Designing a minibinder against a grass leucine-rich repeat protein

The starting design was a 70-residue minibinder that laid a helix and the edge of a sheet against its target, a disease resistance R13L4/SHOC-2-like LRR domain-containing protein from Poaceae.

Target sequence: MVTELYNLRYLDFSHTKVKQIPASFRKLVNLQVLDLRFSYVEELPLEVTMLTNLRHLHVSAVYEFQERSLNCFSATNIPGNICRLKNLQALQTVSANKDLVSQLGNLTLMRSLAIMKVRQSYIAELWSSLTKMPNLSRLFISAYDMDEILDLKMLKPLPNLKLF

Starting binder sequence: RLVAYLAKRASRIVEEARRVGSPESVRKINALFIEIDDDGIVHVTLIFRDAETGEIRRFSISFTEEELRQ

All structures here were computed, and every effect on binding was judged from a predicted interface, never measured. The binder's first strand, N30 to I36, ran alongside target residues S137 to A143, joined to them by backbone hydrogen bonds. The loop before it paired with target L150 and L152, while the first helix rested against target W127, L130, T131 and L155. Replacements below always refer to the binder, and each variant was built on and compared with the current lead, initially this design.

The first variant, I29V, left predicted binding about the same and was not kept. In the loop, the shorter valine preserved the backbone bond to target L150 and still touched L152, but lost side-chain contact with L150.

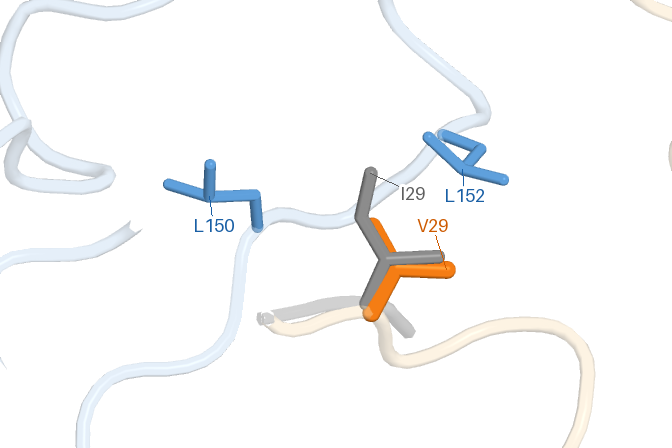
I29V beside target L150 and L152, with the old side chain gray, the new one orange and target residues blue. Throughout, dashed lines are the polar contacts of just the one model drawn; some don't hold up in repeat predictions, and the text doesn't count them.

I34A came out ahead in the prediction and became the current lead. Alanine gave up isoleucine's packing against target L139 while retaining the backbone bond, and neighboring binder E35 gained a salt bridge to target R138. A smaller side chain may have let the paired strands settle more comfortably.

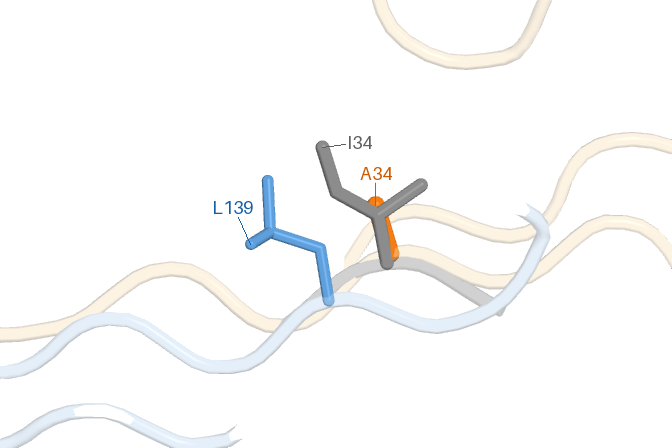
I34A next to target L139.

A31T with E35S made no appreciable difference in silico, so the lead stayed. On the first strand, threonine added a hydrogen bond to target S142 and touched F140, while serine lost the salt bridge to R138. The effects may have cancelled, or both may have been small.

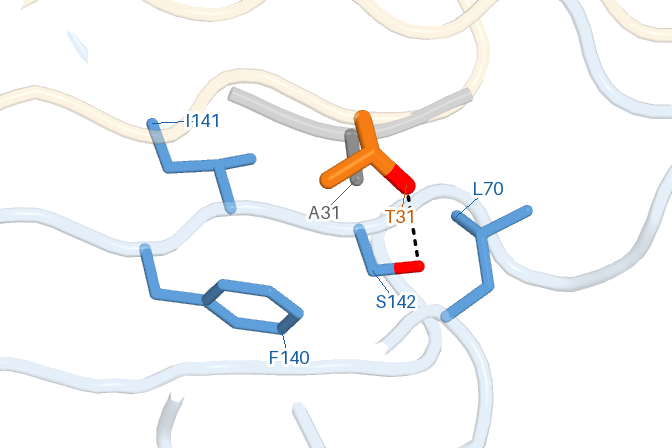
A31T among target L70, F140, I141 and S142.

With R27T, the modelled interface was no better or worse, and the variant was set aside. This loop arginine had formed a salt bridge with target D151 but also sat near the like-charged K153. Threonine shed both the attraction and the repulsion, plausibly an even trade, and kept the backbone bond to L152.

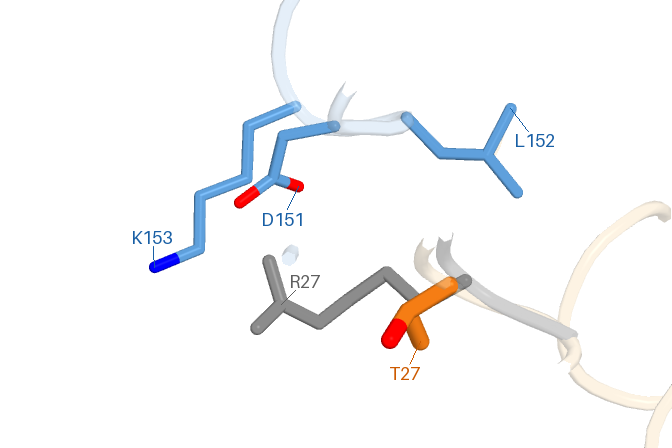
R27T near target D151, L152 and K153.

A34R fell far behind in the prediction and was dropped. Where alanine had paired with target L139, the arginine variant could not be placed reliably at all. A long, charged side chain probably fitted poorly in these leucine-rich surroundings.

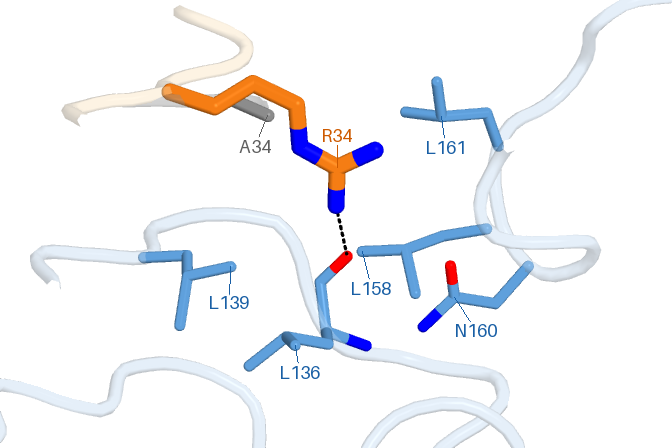
A34R with target L136, L139, L158, N160 and L161.

L2E was expected to reduce affinity and was discarded. Leucine, at the start of the helix, had lain against target S137 and R138, whereas glutamate found no stable partner despite that arginine's positive charge. The binder shifted, and its V3 lost contact with target W127 and L130, suggesting that leucine helped seat the helix.

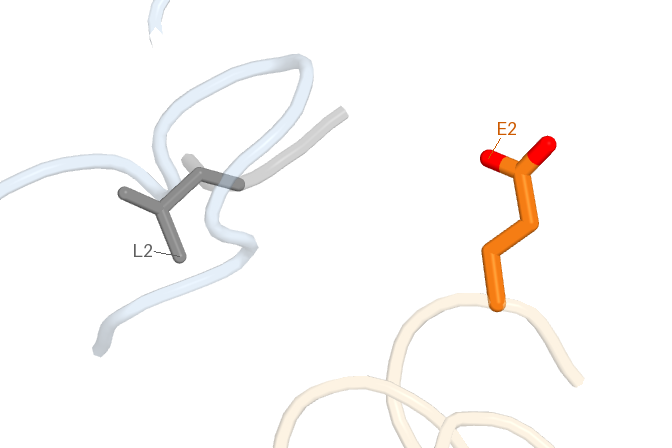
L2E, with the old binder laid onto the new pose and no target residue close enough to draw.

For L2K, L32K and A34L together, predicted binding was much weaker, and the lead stood. No dependable binding arrangement emerged. The variant removed the helix leucine, put a charge where the strand paired with target I141, and restored bulk opposite L139. Any of these could have been responsible.

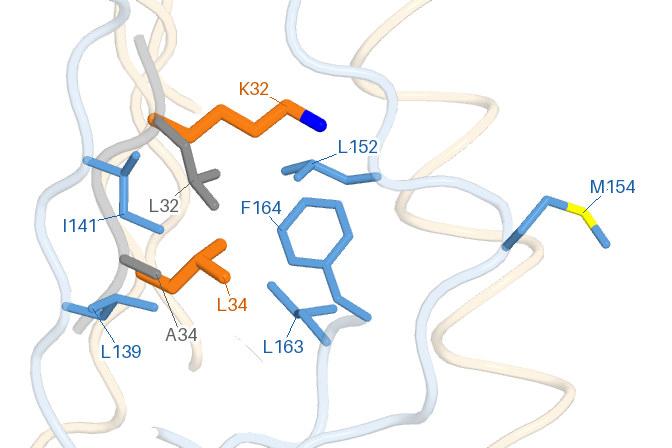
L32K and A34L amid target L139, I141, L152, M154, L163 and F164.

I56P performed about as well as the current lead in silico and was not adopted. Isoleucine on the third strand had touched target R68, S69 and M146, and proline made no lasting contact, so this peripheral patch seemed to contribute little.

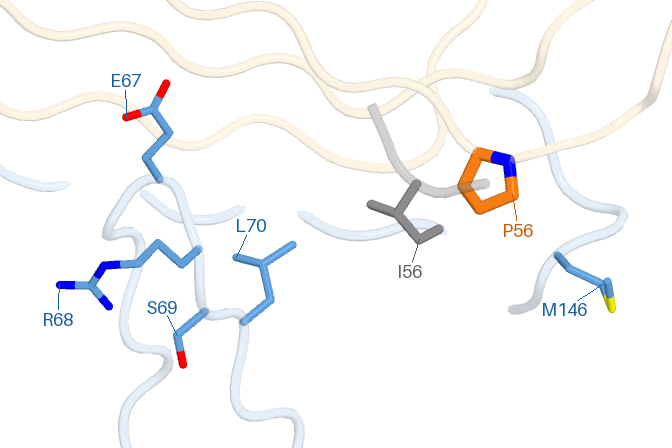
I56P near target E67, R68, S69, L70 and M146.

Under L6R, A10L and L32K, the modelled interface deteriorated sharply, ruling the variant out. Binder L6 had rested on target W127 and A10 on L155, but now no reliable pose was found. Burying charge on a hydrophobic face is costly, and both variants containing L32K had fared badly, though it was never tested alone.

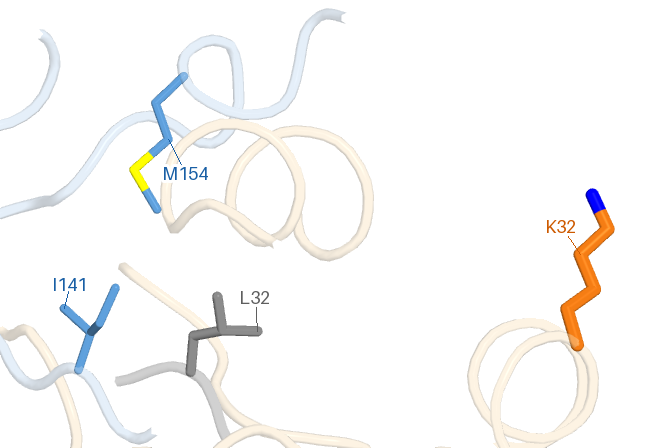
L32K beside target I141 and M154, with the variant laid onto the earlier design's pose.

R27T combined with N30K outperformed the current lead in silico, and both were carried forward. Since R27T alone had been neutral, the gain pointed to the lysine, alone or in partnership with it. At the start of the first strand, K30 kept asparagine's hydrogen bonds to the backbone of target A143 and E148 and added one to M146. Its positive charge may also have suited a loop containing D145, D147 and E148.

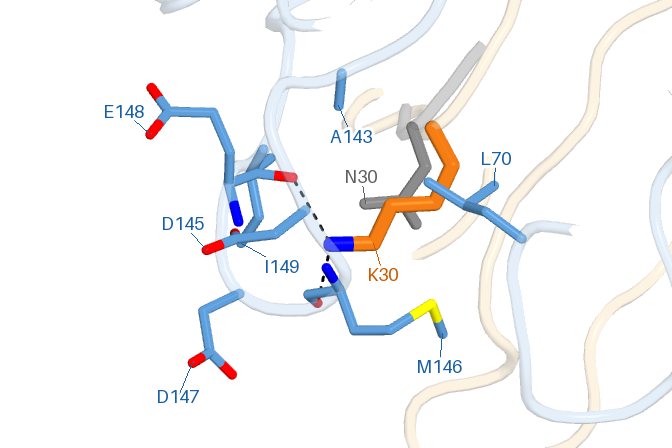
N30K by target L70, A143 and the loop from D145 to I149.

Predicted binding weakened with K30A and A31V, which were not retained. Alanine could not hydrogen-bond to the backbone of target M146 and E148, while valine touched F140 and S142 just as A31 had. Losing the lysine was the likelier cause, although the two were not separated.

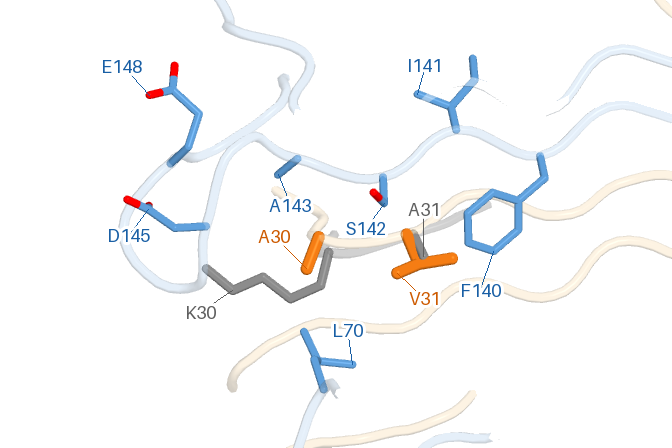
K30A and A31V with target L70, F140, S142, A143 and E148.

R1M, V3I and S11D together improved the modelled interface and gave a new lead. Methionine kept the terminal backbone bond to target P134. Isoleucine extended valine's contacts with W127, L130 and T131 to include L136, and farther along the helix aspartate formed a salt bridge with K156 where serine had lacked a partner. Binder R49 also gained a bond to the backbone of target M146. Fuller packing and charge pairing were both plausible contributors, but no replacement could be credited individually.

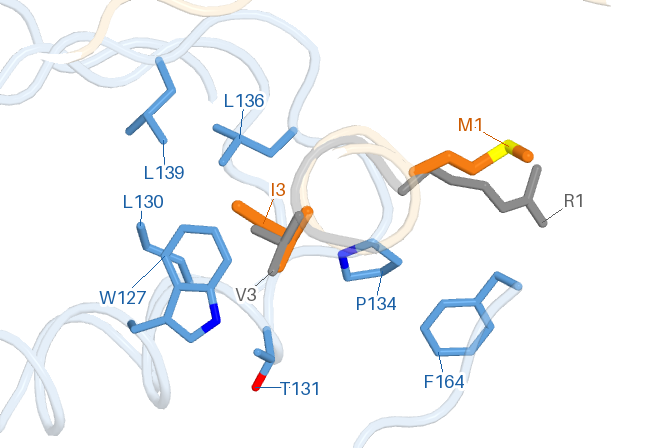
V3I and R1M near target W127, L130, T131, P134 and L136.

F33E finished level in the prediction and was left out. On the first strand, phenylalanine had lain against target R138 and F140, and glutamate touched only F140. The binder's E35 salt bridge and R49 hydrogen bond also disappeared, with no evident cost.

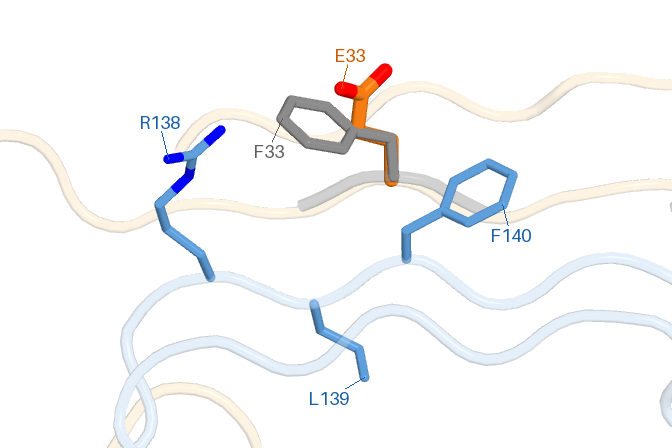
F33E alongside target R138, L139 and F140.

F33A with T53D likewise brought no real change in predicted binding, and the lead held. Alanine touched target F65 instead of R138 and F140, the same E35 and R49 bonds were lost, and loop position 53 had no regular target partner either way. The aromatic ring again appeared dispensable.

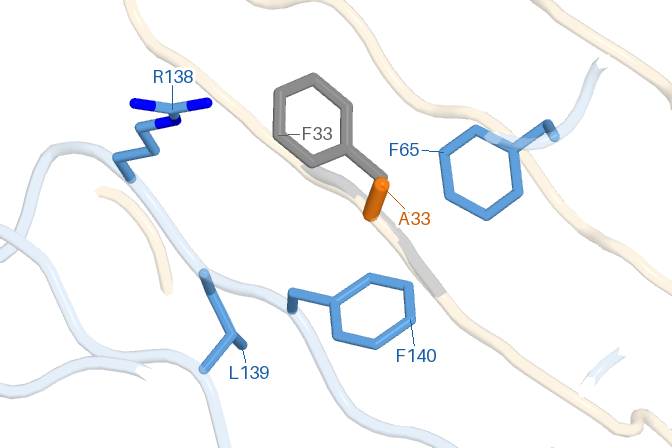
F33A with target F65, R138, L139 and F140.

The variant carrying I3S, K28W and E35S underperformed in silico and was dropped. Serine at position 3 lost target L136 and put a polar group against W127 and L130. Tryptophan touched I149 as lysine had, and S35 gave up the R138 salt bridge. Because E35S had earlier appeared in a neutral variant, I3S was a reasonable suspect, though an unproven one.

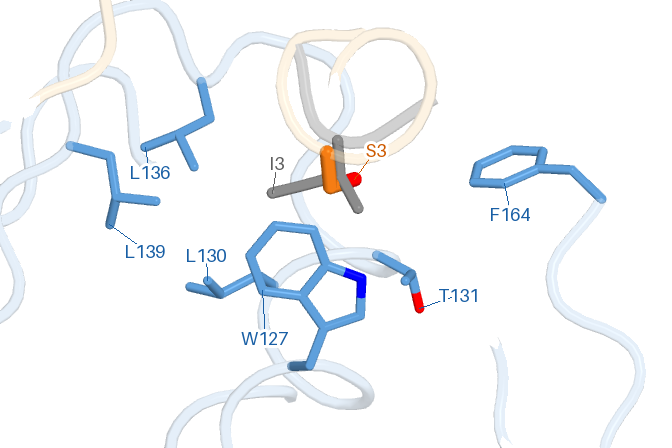
I3S facing target W127, L130, T131 and L136.

A31S had essentially no effect on expected affinity and was not taken up. Serine kept alanine's contacts with target F140 and S142 and hydrogen-bonded to the latter, while binder R49 lost its bond to M146. As with threonine, a hydroxyl here brought no visible net benefit.

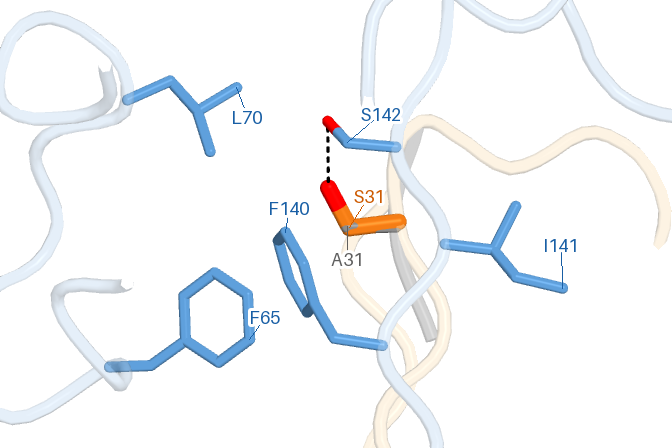
A31S beside target F140, I141 and S142.

L2Y, I3V and R57F came out far behind in the prediction, leaving the lead in place. Tyrosine lost leucine's contact with target R138, valine no longer reached L130 or T131, and position 57 on the third strand remained without a partner. Valine had been tolerated in earlier leads, so the bulky tyrosine may have unsettled the helix, but these modest contact changes did not fully explain so large a drop.

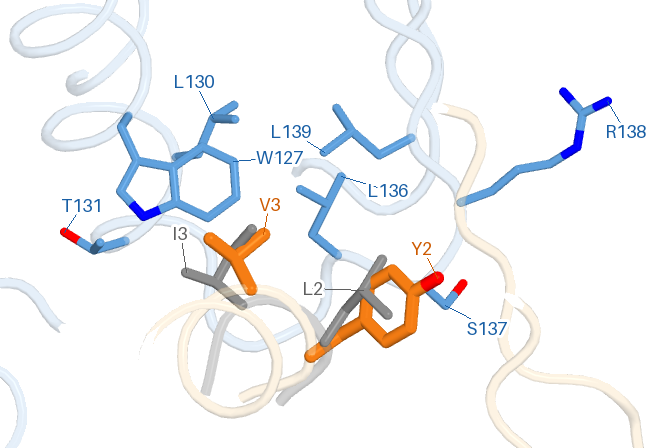
I3V and L2Y with target W127, L130, T131, L136, S137 and R138.

The modelled interface deteriorated with A34G, E35D and I36V, and none was kept. The backbone bonds to target L139 and S137 survived, and aspartate formed salt bridges with both R68 and R138, although binder A31 lost contact with F140. The contacts offered little explanation; glycine's flexibility may have destabilized the strand.

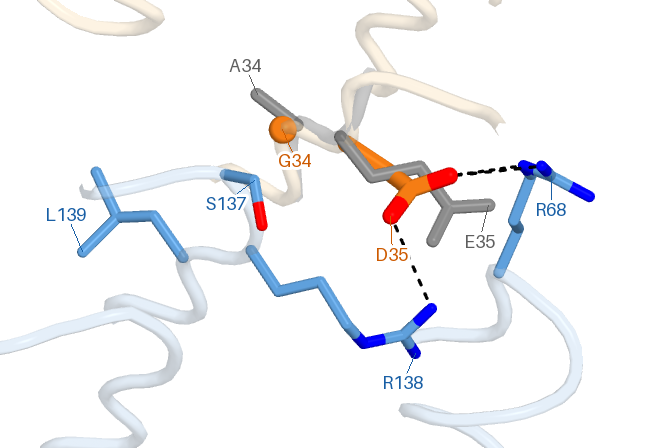
A34G and E35D near target R68, S137, R138 and L139.

K8R left predicted binding virtually unchanged and was not adopted. Neither side chain at this helix position engaged the target consistently, and a new contact between binder A4 and target L161 brought no apparent advantage.

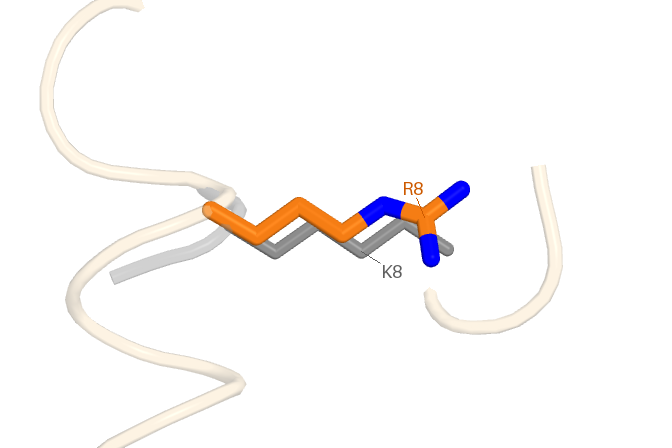
K8R, with no target residue close enough to draw.

The best design overall therefore carried R1M, V3I, S11D, R27T, N30K and I34A. It came out far ahead of the starting design in the prediction, with a confidently modelled interface.

Final binder sequence: MLIAYLAKRADRIVEEARRVGSPESVTKIKALFAEIDDDGIVHVTLIFRDAETGEIRRFSISFTEEELRQ

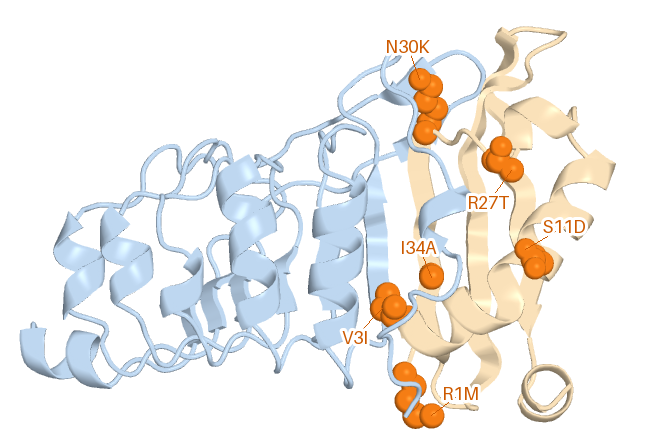
The whole final complex, with the target pale blue, the binder pale orange and side chains that differ from the start as orange spheres.

Against this target, the predictions favored a binder strand paired with target S137 to A143, preceded by a loop bonded to L150 and L152. Along that strand they favored alanine at 34 opposite L139, lysine at 30 by the target's acidic loop, and keeping leucine at 32. On the helix they favored leucine at 2 and hydrophobic side chains at 3 and 6 against target W127 and its neighbors, with aspartate at 11 facing K156, though the evidence for positions 3, 6, 11 and 32 came only from combined replacements. Binder positions 8, 27, 29, 31, 33 and 56 tolerated change, and extra hydrogen bonds or salt bridges did not reliably help. The predictions argued most directly against arginine at 34 and glutamate at 2, and more tentatively against other bulky residues or glycine at 34, lysine or tyrosine at 2, a polar residue at 3, and positive charge at 6 or 32.